The target is a bacterial protein of the glyoxalase/bleomycin resistance/extradiol dioxygenase family: MEKLKPYLMFNGDCEEAVNFYKTCFNGEIAILRRYGDSPMEVPETQKNKILHVELQFWGGSILASDQMDSAESSKTANSSIQLSLGFEDPLKMEKTFNCLKQDGQVTMELKEQFWGEKFGMLTDKFGIKWMFNCPKKESA

The starting binder is a 112-residue nanobody: EVQLVESGGGLVQAGGSLRLSCVASGITISNLGMAWYRQPPGNERDWVATIRDDKRWYADSVKGRFTVSRDNAKNTLYLQMNSLEPEDTATYYCWDYDNEIWGQGTLVTVSS

Predicted complex (target, then binder):
């Protein structure tokens, strides 16, 4: 079955970012390969950088790597793409939002919107843009 | 050492009722966000109900039939399940949002 998976490009801080997401999503790293583990000849300073990593959480995956010396890998270069996290459990959304916002920038506070969903947006400390949504649940 | 232990599962006929318990040790749950999740055979864990303070939230599939509650004196989370259907068959887990700990689960089987 064909699947779309986000592939995130970092400029040297991929491992730190993915470990941060692992913590916030309570996920698992399934695959991790470094440039030094490949037949590529790379400088010593790049051998420990991430060639490829897969983080699994909530039945899905995020893929990532460190891009070497590319201006297009800038964390702020692509403002047209955001990763949307959909939740059924409002407390899980709140906890995830509060984790991901650490040292980042909240661009829309997590609040109930006129269309009936609780919604929020942030840019995390690694420059990744996230959206959060949960259908409104009436408390009993 | 923090532990969550579920109990109260079993075999019940459709239309029947069960009450699940989740006893916490090593922590006090009175001010924590707590939830019930369930895992039907061969499927992923699905959210069932959440409680924090005086607020409770329910998945649409169980609203009106299930009630989550907490007894602070007994340090225990409950799930009262009424009007059970065969589709409610699953292993039920309690979850602690603050300590990020799952219980071991208790199996509920609803027969037609």
């Amino acid at each position: 079955m064909e699947k779309l998976k986000p592939y995130l490009m970092f400029n040297g801080d991929c491992e730190e970012a993915v470990n941060f997401y692992k913590t916030c999503f309570n996920g698992e790293i399934a695959i991790l390969r470094r440039y030094g583990d490949s037949p590529m000849e790379v400088p010593e300073t790049q051998k420990n950088k991430i060639l490829h990593v897969e983080l699994q959480f909530w039945g899905g995956s995020i893929l990532a790597s460190d891009q070497m010396d590319s201006a297009e890998s800038s964390k702020t270069a692509n403002s047209s793409i955001q990763l949307s996290l959909g939740f059924e459990d409002p407390l899980k959304m709140e906890k995830t939002f509060n984790c991901l916002k650490q040292d980042g920038q909240v661009t829309m506070e997590l609040k109930e919107q006129f269309w009936g969903e609780k919604f929020g947006m942030l840019t995390d400390k690694f420059g990744i843009k996230w959206m959060f949504n949960c259908p409104k649940k009436e408390s009993a | 050492e923090v532990q969550l232990v579920e109990s109260g599962g079993g075999l019940v006929q459709a239309g029947g009722s069960l009450r699940l318990s989740c006893v916490a040790s090593g922590i006090t749950i009175s001010n924590l966000g707590m939830a019930w999740y369930r895992q039907p055979p061969g499927n992923e864990r699905d959210w069932v109900a959440t409680i924090r303070d005086d607020k409770r939230w329910y998945a649409d599939s169980v609203k009106g039939r299930f009630t989550v509650s907490r007894d602070n004196a007994k340090n225990t989370l409950y799930l009262q399940m009424n009007s059970l259907e065969p589709e409610d068959t699953a292993t039920y887990y309690c979850w602690d949002y603050d300590n990020e700990i799952w219980g071991q689960g208790t199996l509920v089987t609803v027969s037609s």

The site combines a helical stretch of the target (Pro90, Leu91, Lys92, Glu94, Lys95) with loop residues Asn26, Glu88, Asp89 and Lys137 to Ala140, the C-terminal tail. The nanobody meets it with its framework and its CDR2 and CDR3 loops.

All structures and binding effects here come from computational prediction, not laboratory measurement. Numbering is sequential along each chain and follows no antibody scheme. Residues are the nanobody's unless marked as the target's, and "the parent" is the best design so far.

## Mutant 1

Q: Would the Gly33→Arg, Arg56→Gly mutant bind less well than the starting design?

A: Yes, it is predicted to bind far less well. In the parent, Gly33 of CDR1 grazes target Leu91, and Arg56 of CDR2 shares a backbone hydrogen bond with target Ala140. The mutant has no reliable placement. Arginine may crowd the helix, or glycine may loosen CDR2.

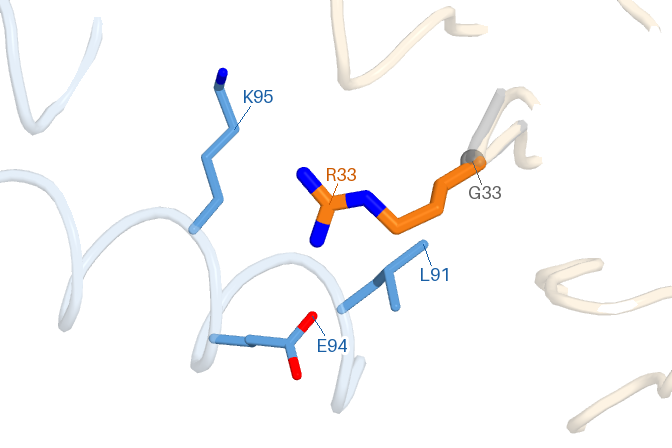
Gly33→Arg is overlaid on the parent's pose, with the old residue gray, the new one orange and target Leu91, Glu94 and Lys95 blue. Only one of the repeated predictions is pictured each time, with dashes for its possible hydrogen bonds; a bond that most other predictions lack is treated as absent in the text.

## Mutant 2

Q: Is it true that Ile51→Met, Trp57→Met and Tyr97→Asp together weaken binding?

A: Yes, predicted binding is much poorer, with no convincing bound arrangement. Ile51 has no steady contact, but Trp57 rests against target Pro90 and Lys137. Tyr97, in CDR3, hydrogen-bonds to target Asp89 and lies against Asp89, Leu91, Lys92 and Lys95. Losing two rings and placing an acid near target Asp89 could both contribute.

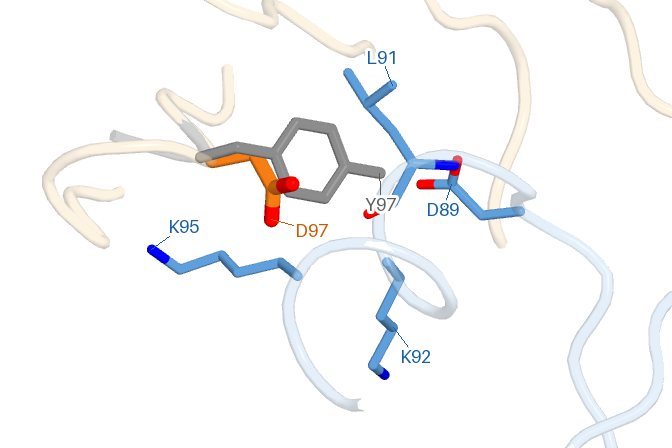
Tyr97→Asp is overlaid on the parent's pose beside target Asp89, Leu91, Lys92 and Lys95.

## Mutant 3

Q: Would you expect Tyr97→Leu to help the nanobody engage the target?

A: No, it should greatly hinder engagement, and the modelled complex becomes uncertain. Leucine is hydrophobic but lacks tyrosine's reach, flat ring and hydroxyl, so it probably suits this partly charged patch around target Asp89 poorly.

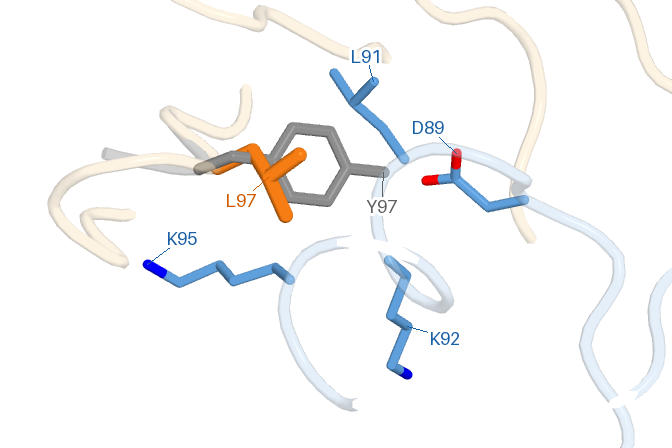
Tyr97→Leu is overlaid on the parent's pose beside target Asp89, Leu91, Lys92 and Lys95.

## Mutant 4

Q: Would the Arg52→Lys, Asp54→Glu mutant bind less well than the parent?

A: No, it is predicted to bind better, and both CDR2 edits carry forward. Lys52 still touches target Leu91 but lacks arginine's salt bridge to target Glu94, while the longer Glu54 just reaches target Ala140. In the framework, Tyr37 gains contact with target Asp89 as Trp47 loses its hydrogen bond there. These mixed changes do not readily explain the gain.

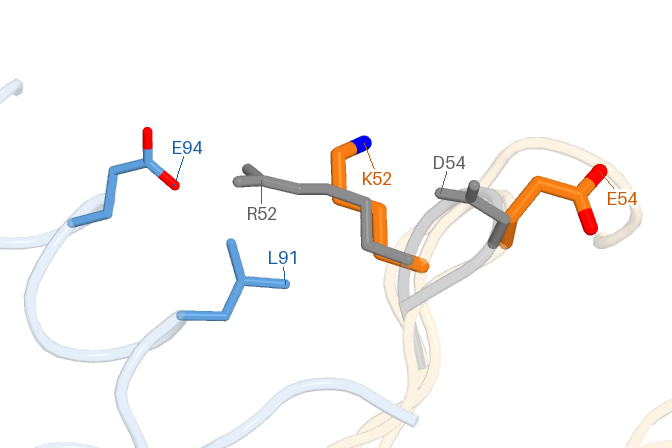
Arg52→Lys and Asp54→Glu appear with target Leu91 and Glu94.

## Mutant 5

Q: A colleague thinks Tyr58→Arg with Tyr97→Glu weakens binding. Do you agree?

A: Yes, computed binding is weaker. Where Tyr58 only skims the target's tail, Arg58 forms a salt bridge with target Glu138. Glu97 gains a backbone hydrogen bond to target Lys95, but replaces the bond to target Asp89 with a nearby like charge. Tyr37 also loses its hold on that aspartate. Repulsion plausibly outweighs the new contacts.

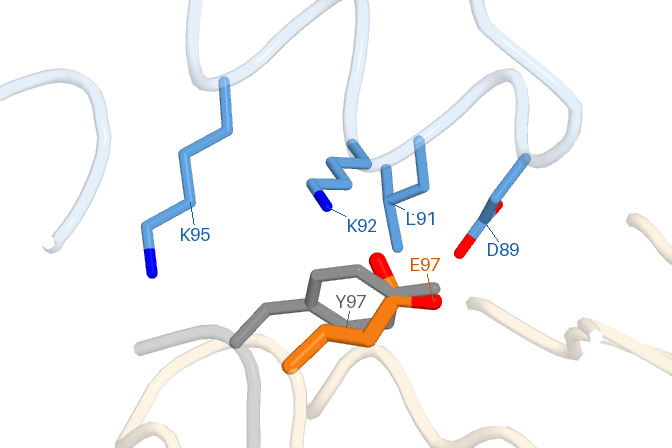
Tyr97→Glu appears with target Asp89, Leu91, Lys92 and Lys95.

## Mutant 6

Q: Should Tyr58→Trp help engagement?

A: No, predicted engagement is about the same, so the parent stays. The larger ring settles against target Ala140, while Tyr37 stops leaning on target Asp89. Extra contact at the tail's tip seems to bring little net benefit.

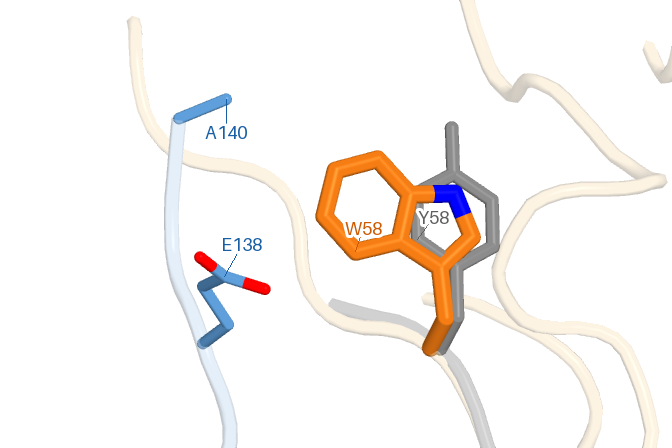
Tyr58→Trp appears with target Glu138 and Ala140.

## Mutant 7

Q: Would the Thr50→Ile, Asp98→Tyr mutant bind less well than the parent?

A: Yes, far less well in the prediction, which finds no dependable fit. Thr50 hydrogen-bonds to target Asp89 and touches target Leu91, while Asp98 brushes target Lys95. Both replacements are bulkier and may crowd the site, but their effects cannot be separated.

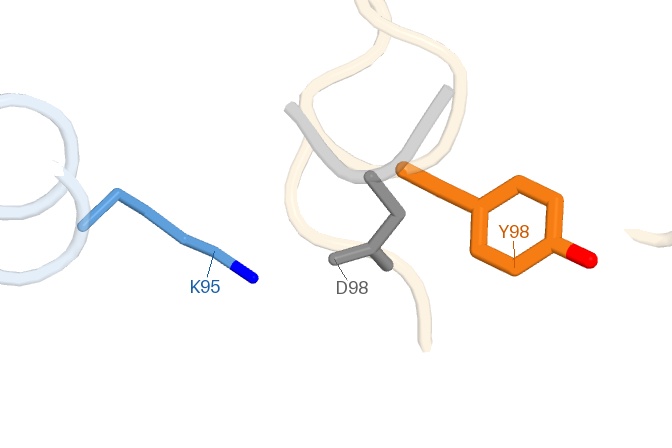
Asp98→Tyr is overlaid on the parent's pose near target Lys95.

## Mutant 8

Q: Is it true that Tyr97→Leu with Asp98→Trp makes a poorer binder?

A: Yes, a much poorer one is predicted, with no settled position on the target. The edits remove tyrosine's hydrogen bond to target Asp89 and put a large ring in place of an acid near target Lys95. Either could hurt, though leucine alone is enough to damage the starting design.

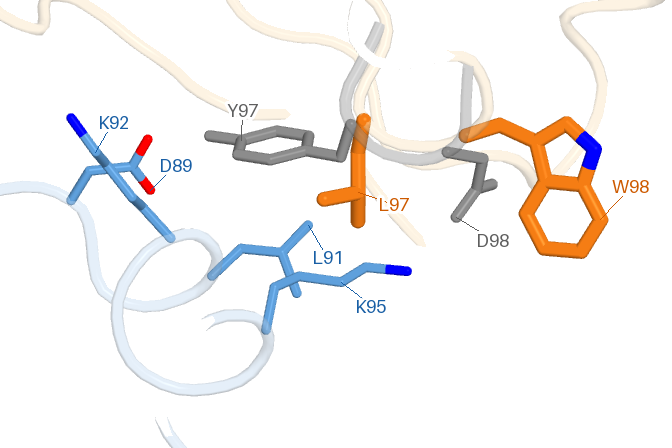
Tyr97→Leu and Asp98→Trp are overlaid on the parent's pose beside target Asp89, Leu91, Lys92 and Lys95.

## Mutant 9

Q: Would you expect Tyr97→Leu alone to help the current parent?

A: No, it is expected to hinder binding severely, again leaving the placement uncertain. Even with Asp98 intact, leucine apparently cannot stand in for tyrosine against target Asp89, Leu91 and Lys92.

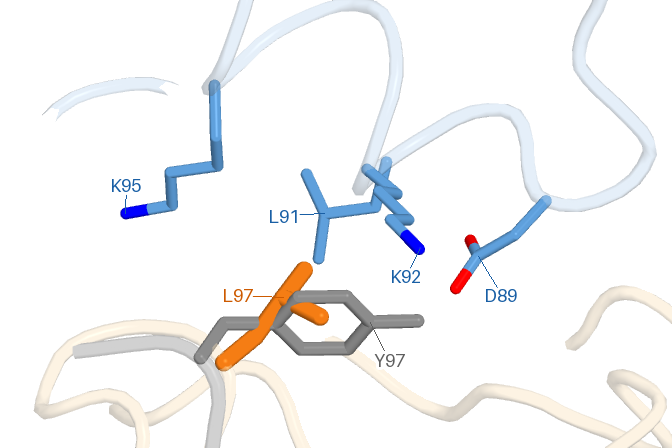
Tyr97→Leu is overlaid on this parent's pose beside target Asp89, Leu91, Lys92 and Lys95.

## Mutant 10

Q: Would the Lys55→Thr mutant bind less well than the parent?

A: No, it is predicted to bind about as well, and the edit is not kept. The shorter threonine retains only a trace of lysine's contact with target Ser139. Trp57 also loses that serine, and Tyr37 its packing against target Asp89, suggesting these contacts are dispensable.

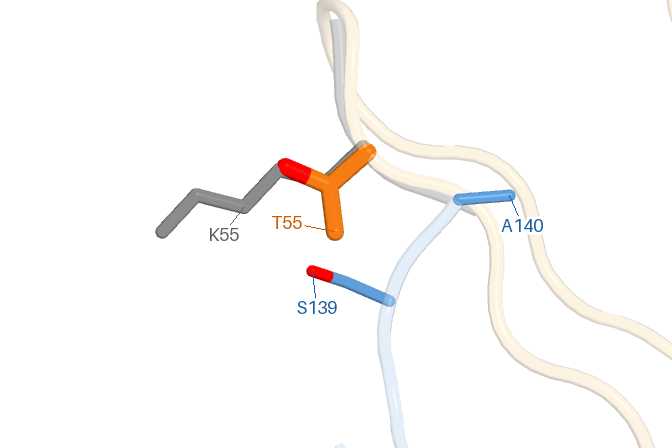
Lys55→Thr appears with target Ser139 and Ala140.

## Mutant 11

Q: My colleague thinks Thr50→Ser weakens binding. Is that so?

A: No, modelled binding is stronger, and this mutant becomes the parent. Ser50 stays against target Leu91 but loses the hydrogen bond to target Asp89, and Tyr37 loses its packing there too. Lost contacts do not explain a gain, though dropping threonine's methyl group may ease a tight fit.

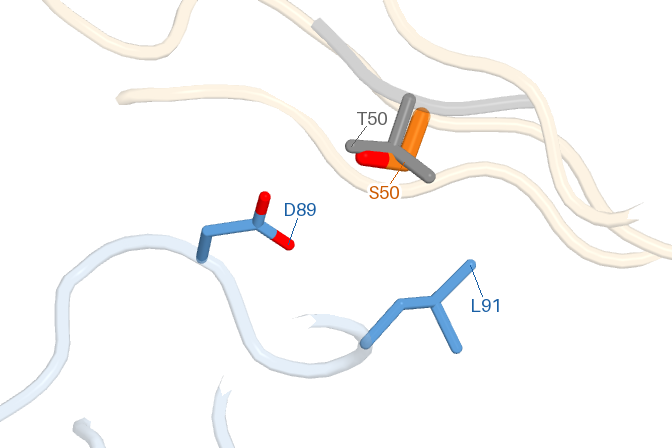
Thr50→Ser appears with target Asp89 and Leu91.

## Mutant 12

Q: Would you expect Ile51→Leu with Tyr97→Met to help engagement?

A: No, predicted engagement is far worse. Residue 51 grazes target Leu91 either way. Met97 touches target Leu91 and Lys95 but gives up target Asp89 and Lys92, the likelier cause. New contacts from Tyr37 and Trp47 to target Asp89, and a Lys52 salt bridge to target Glu94, do not compensate.

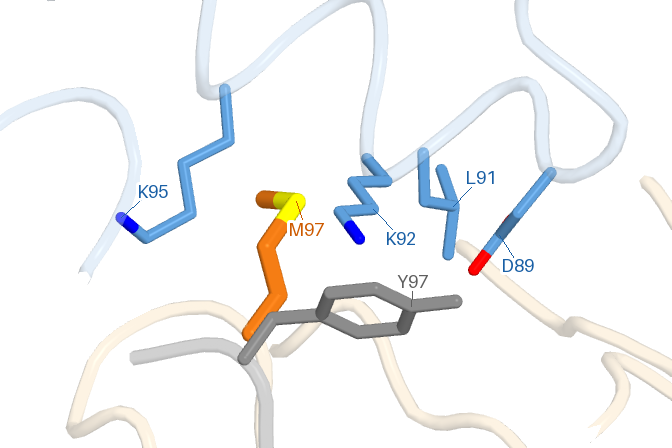
Tyr97→Met appears with target Asp89, Leu91, Lys92 and Lys95.

## Mutant 13

Q: Would the Arg56→Ser, Tyr58→Asn, Tyr97→Ser mutant bind less well than the parent?

A: No, predicted binding is comparable, and the parent stays. Ser56 preserves a backbone hydrogen bond, which in this parent goes to target Ser139, and Asn58 adds a hydrogen bond to the same residue. Ser97 touches only target Leu91. Tyr37 and Trp47 gain contacts with target Asp89 and Lys52 pairs with target Glu94, while Trp57 loses target Leu91 and Asp60 its salt bridge to target Lys137.

Tyr97 is thus replaceable in this combination. A small polar residue may be easier to accommodate than the other substitutes, or the CDR2 edits may offset its cost.

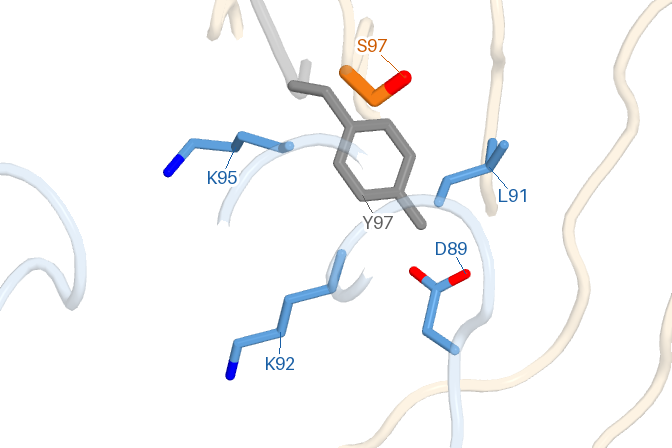
Tyr97→Ser appears with target Asp89, Leu91, Lys92 and Lys95.

## Mutant 14

Q: Is it true that Ser30→Gly, Gly33→Ala and Lys52→Arg together weaken binding?

A: No, computed binding is stronger, and all three carry forward. Residue 30 makes no steady contact before or after, and Ala33, like glycine, only brushes target Leu91. Arg52 restores the salt bridge to target Glu94, and Tyr37 regains packing against target Asp89. Arginine's longer reach is a plausible reason, but no mutant isolates it, and the reverse edit is part of an earlier gain.

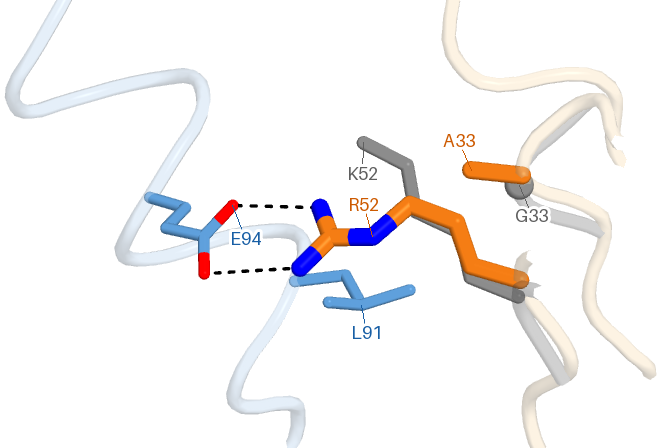
Lys52→Arg and Gly33→Ala appear with target Leu91 and Glu94.

## Mutant 15

Q: Should Tyr58→Gly, Trp95→Tyr and Tyr97→Trp help engagement?

A: No, they are expected to hinder it badly, and no trustworthy complex emerges. Tyr58 and Trp95 only skim target Lys137 and Asn26, respectively, but may support the nanobody's own shape. Trp97 remains aromatic, yet is larger and lacks the hydroxyl suited to target Asp89. Any of the three could be responsible.

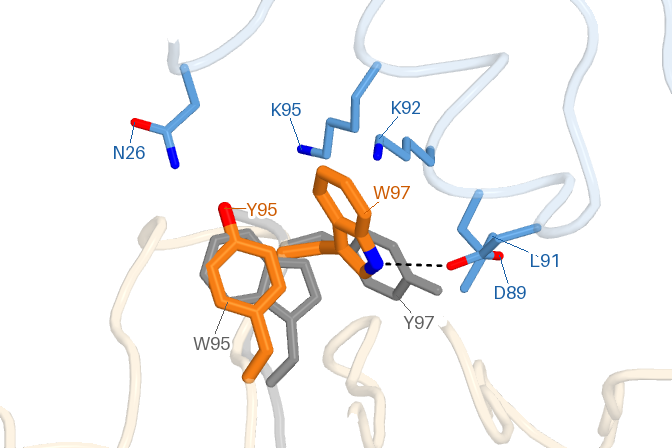
Tyr97→Trp and Trp95→Tyr are overlaid on the parent's pose with target Asn26, Asp89, Leu91, Lys92 and Lys95.

## Mutant 16

Q: Would the Arg52→Phe, Trp57→Phe mutant bind less well than the parent?

A: Yes, it is predicted to bind far less well. Phe52 keeps target Leu91 but cannot form the salt bridge to target Glu94. Phe57 covers target Pro90 and Leu91 but, unlike tryptophan, misses target Lys137 and Ser139. Hydrophobic contact with the helix seems insufficient by itself, although neither edit is tested alone.

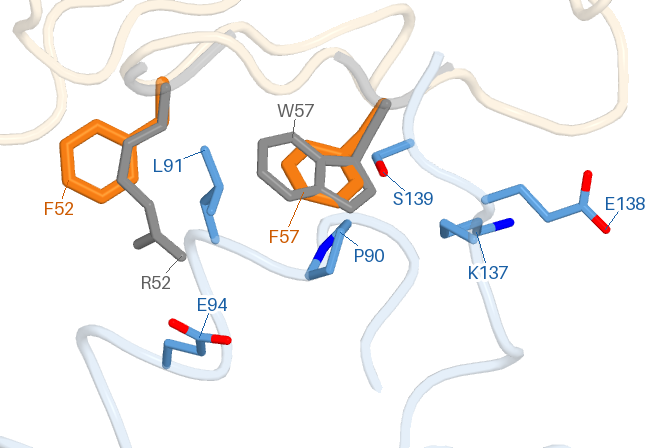
Trp57→Phe and Arg52→Phe appear with target Pro90, Leu91, Glu94 and Lys137 to Ser139.

## Mutant 17

Q: A colleague expects Ser50→Tyr, Arg56→Tyr and Tyr58→Asn to weaken binding. What is your view?

A: The prediction agrees: binding is much poorer, and the nanobody cannot be placed with confidence. Ser50 sits against target Leu91, where a tyrosine may not fit. Arg56 bonds through its backbone to target Ala140, and Tyr58 grazes target Lys137. Both positions accept changes in mutant 13, so suspicion falls on Tyr50, without proof.

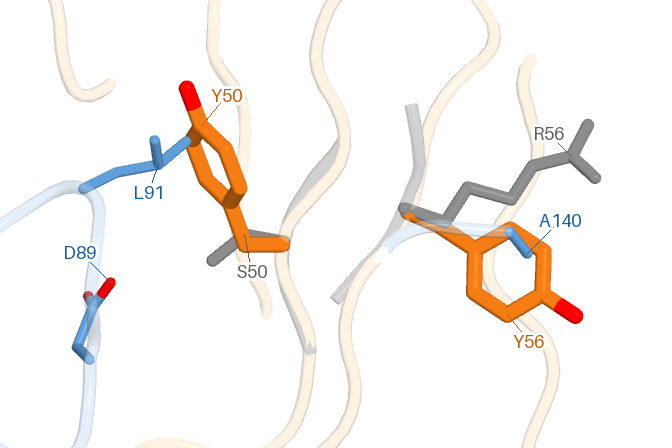
Arg56→Tyr and Ser50→Tyr are overlaid on the parent's pose with target Asp89, Leu91 and Ala140.

## The resulting design

Mutant 14 is the best overall: EVQLVESGGGLVQAGGSLRLSCVASGITIGNLAMAWYRQPPGNERDWVASIRDEKRWYADSVKGRFTVSRDNAKNTLYLQMNSLEPEDTATYYCWDYDNEIWGQGTLVTVSS

It carries Ser30→Gly, Gly33→Ala, Thr50→Ser and Asp54→Glu, with position 52 back at arginine. It is predicted to bind far better than the start, with moderate confidence in the modelled interface.

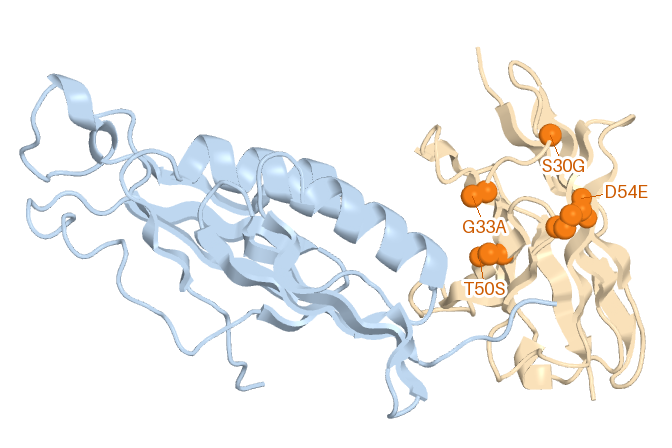
The final complex shows the target in pale blue, the nanobody in pale orange and side chains that differ from the start as orange spheres.

## What this target wants

The predictions favor aromatic side chains around target Asp89, Pro90 and Leu91. Tyr37 and Tyr97 hydrogen-bond to the aspartate, while Trp47 and Trp57 span from the helix to the tail. Tyrosine is the best-supported choice at 97: leucine alone is very damaging, and only the combination containing serine matches its parent.

Complementary charges surround this center, with Arg52, Asp60 and Glu100 facing target Glu94, Lys137 and Lys95, respectively, though lysine also serves at 52. Beside target Leu91, the favored designs have small residues: serine at 50 and alanine or glycine at 33. Along the target's tail, residue 56 bonds through its backbone, and the single edits at 55 and 58 change little.

The predictions argue against leucine at 97. Less certainly, because the evidence comes from combined edits, they also disfavor acids, methionine or tryptophan there, bulk at 33, 50 or 98, and phenylalanine at both 52 and 57.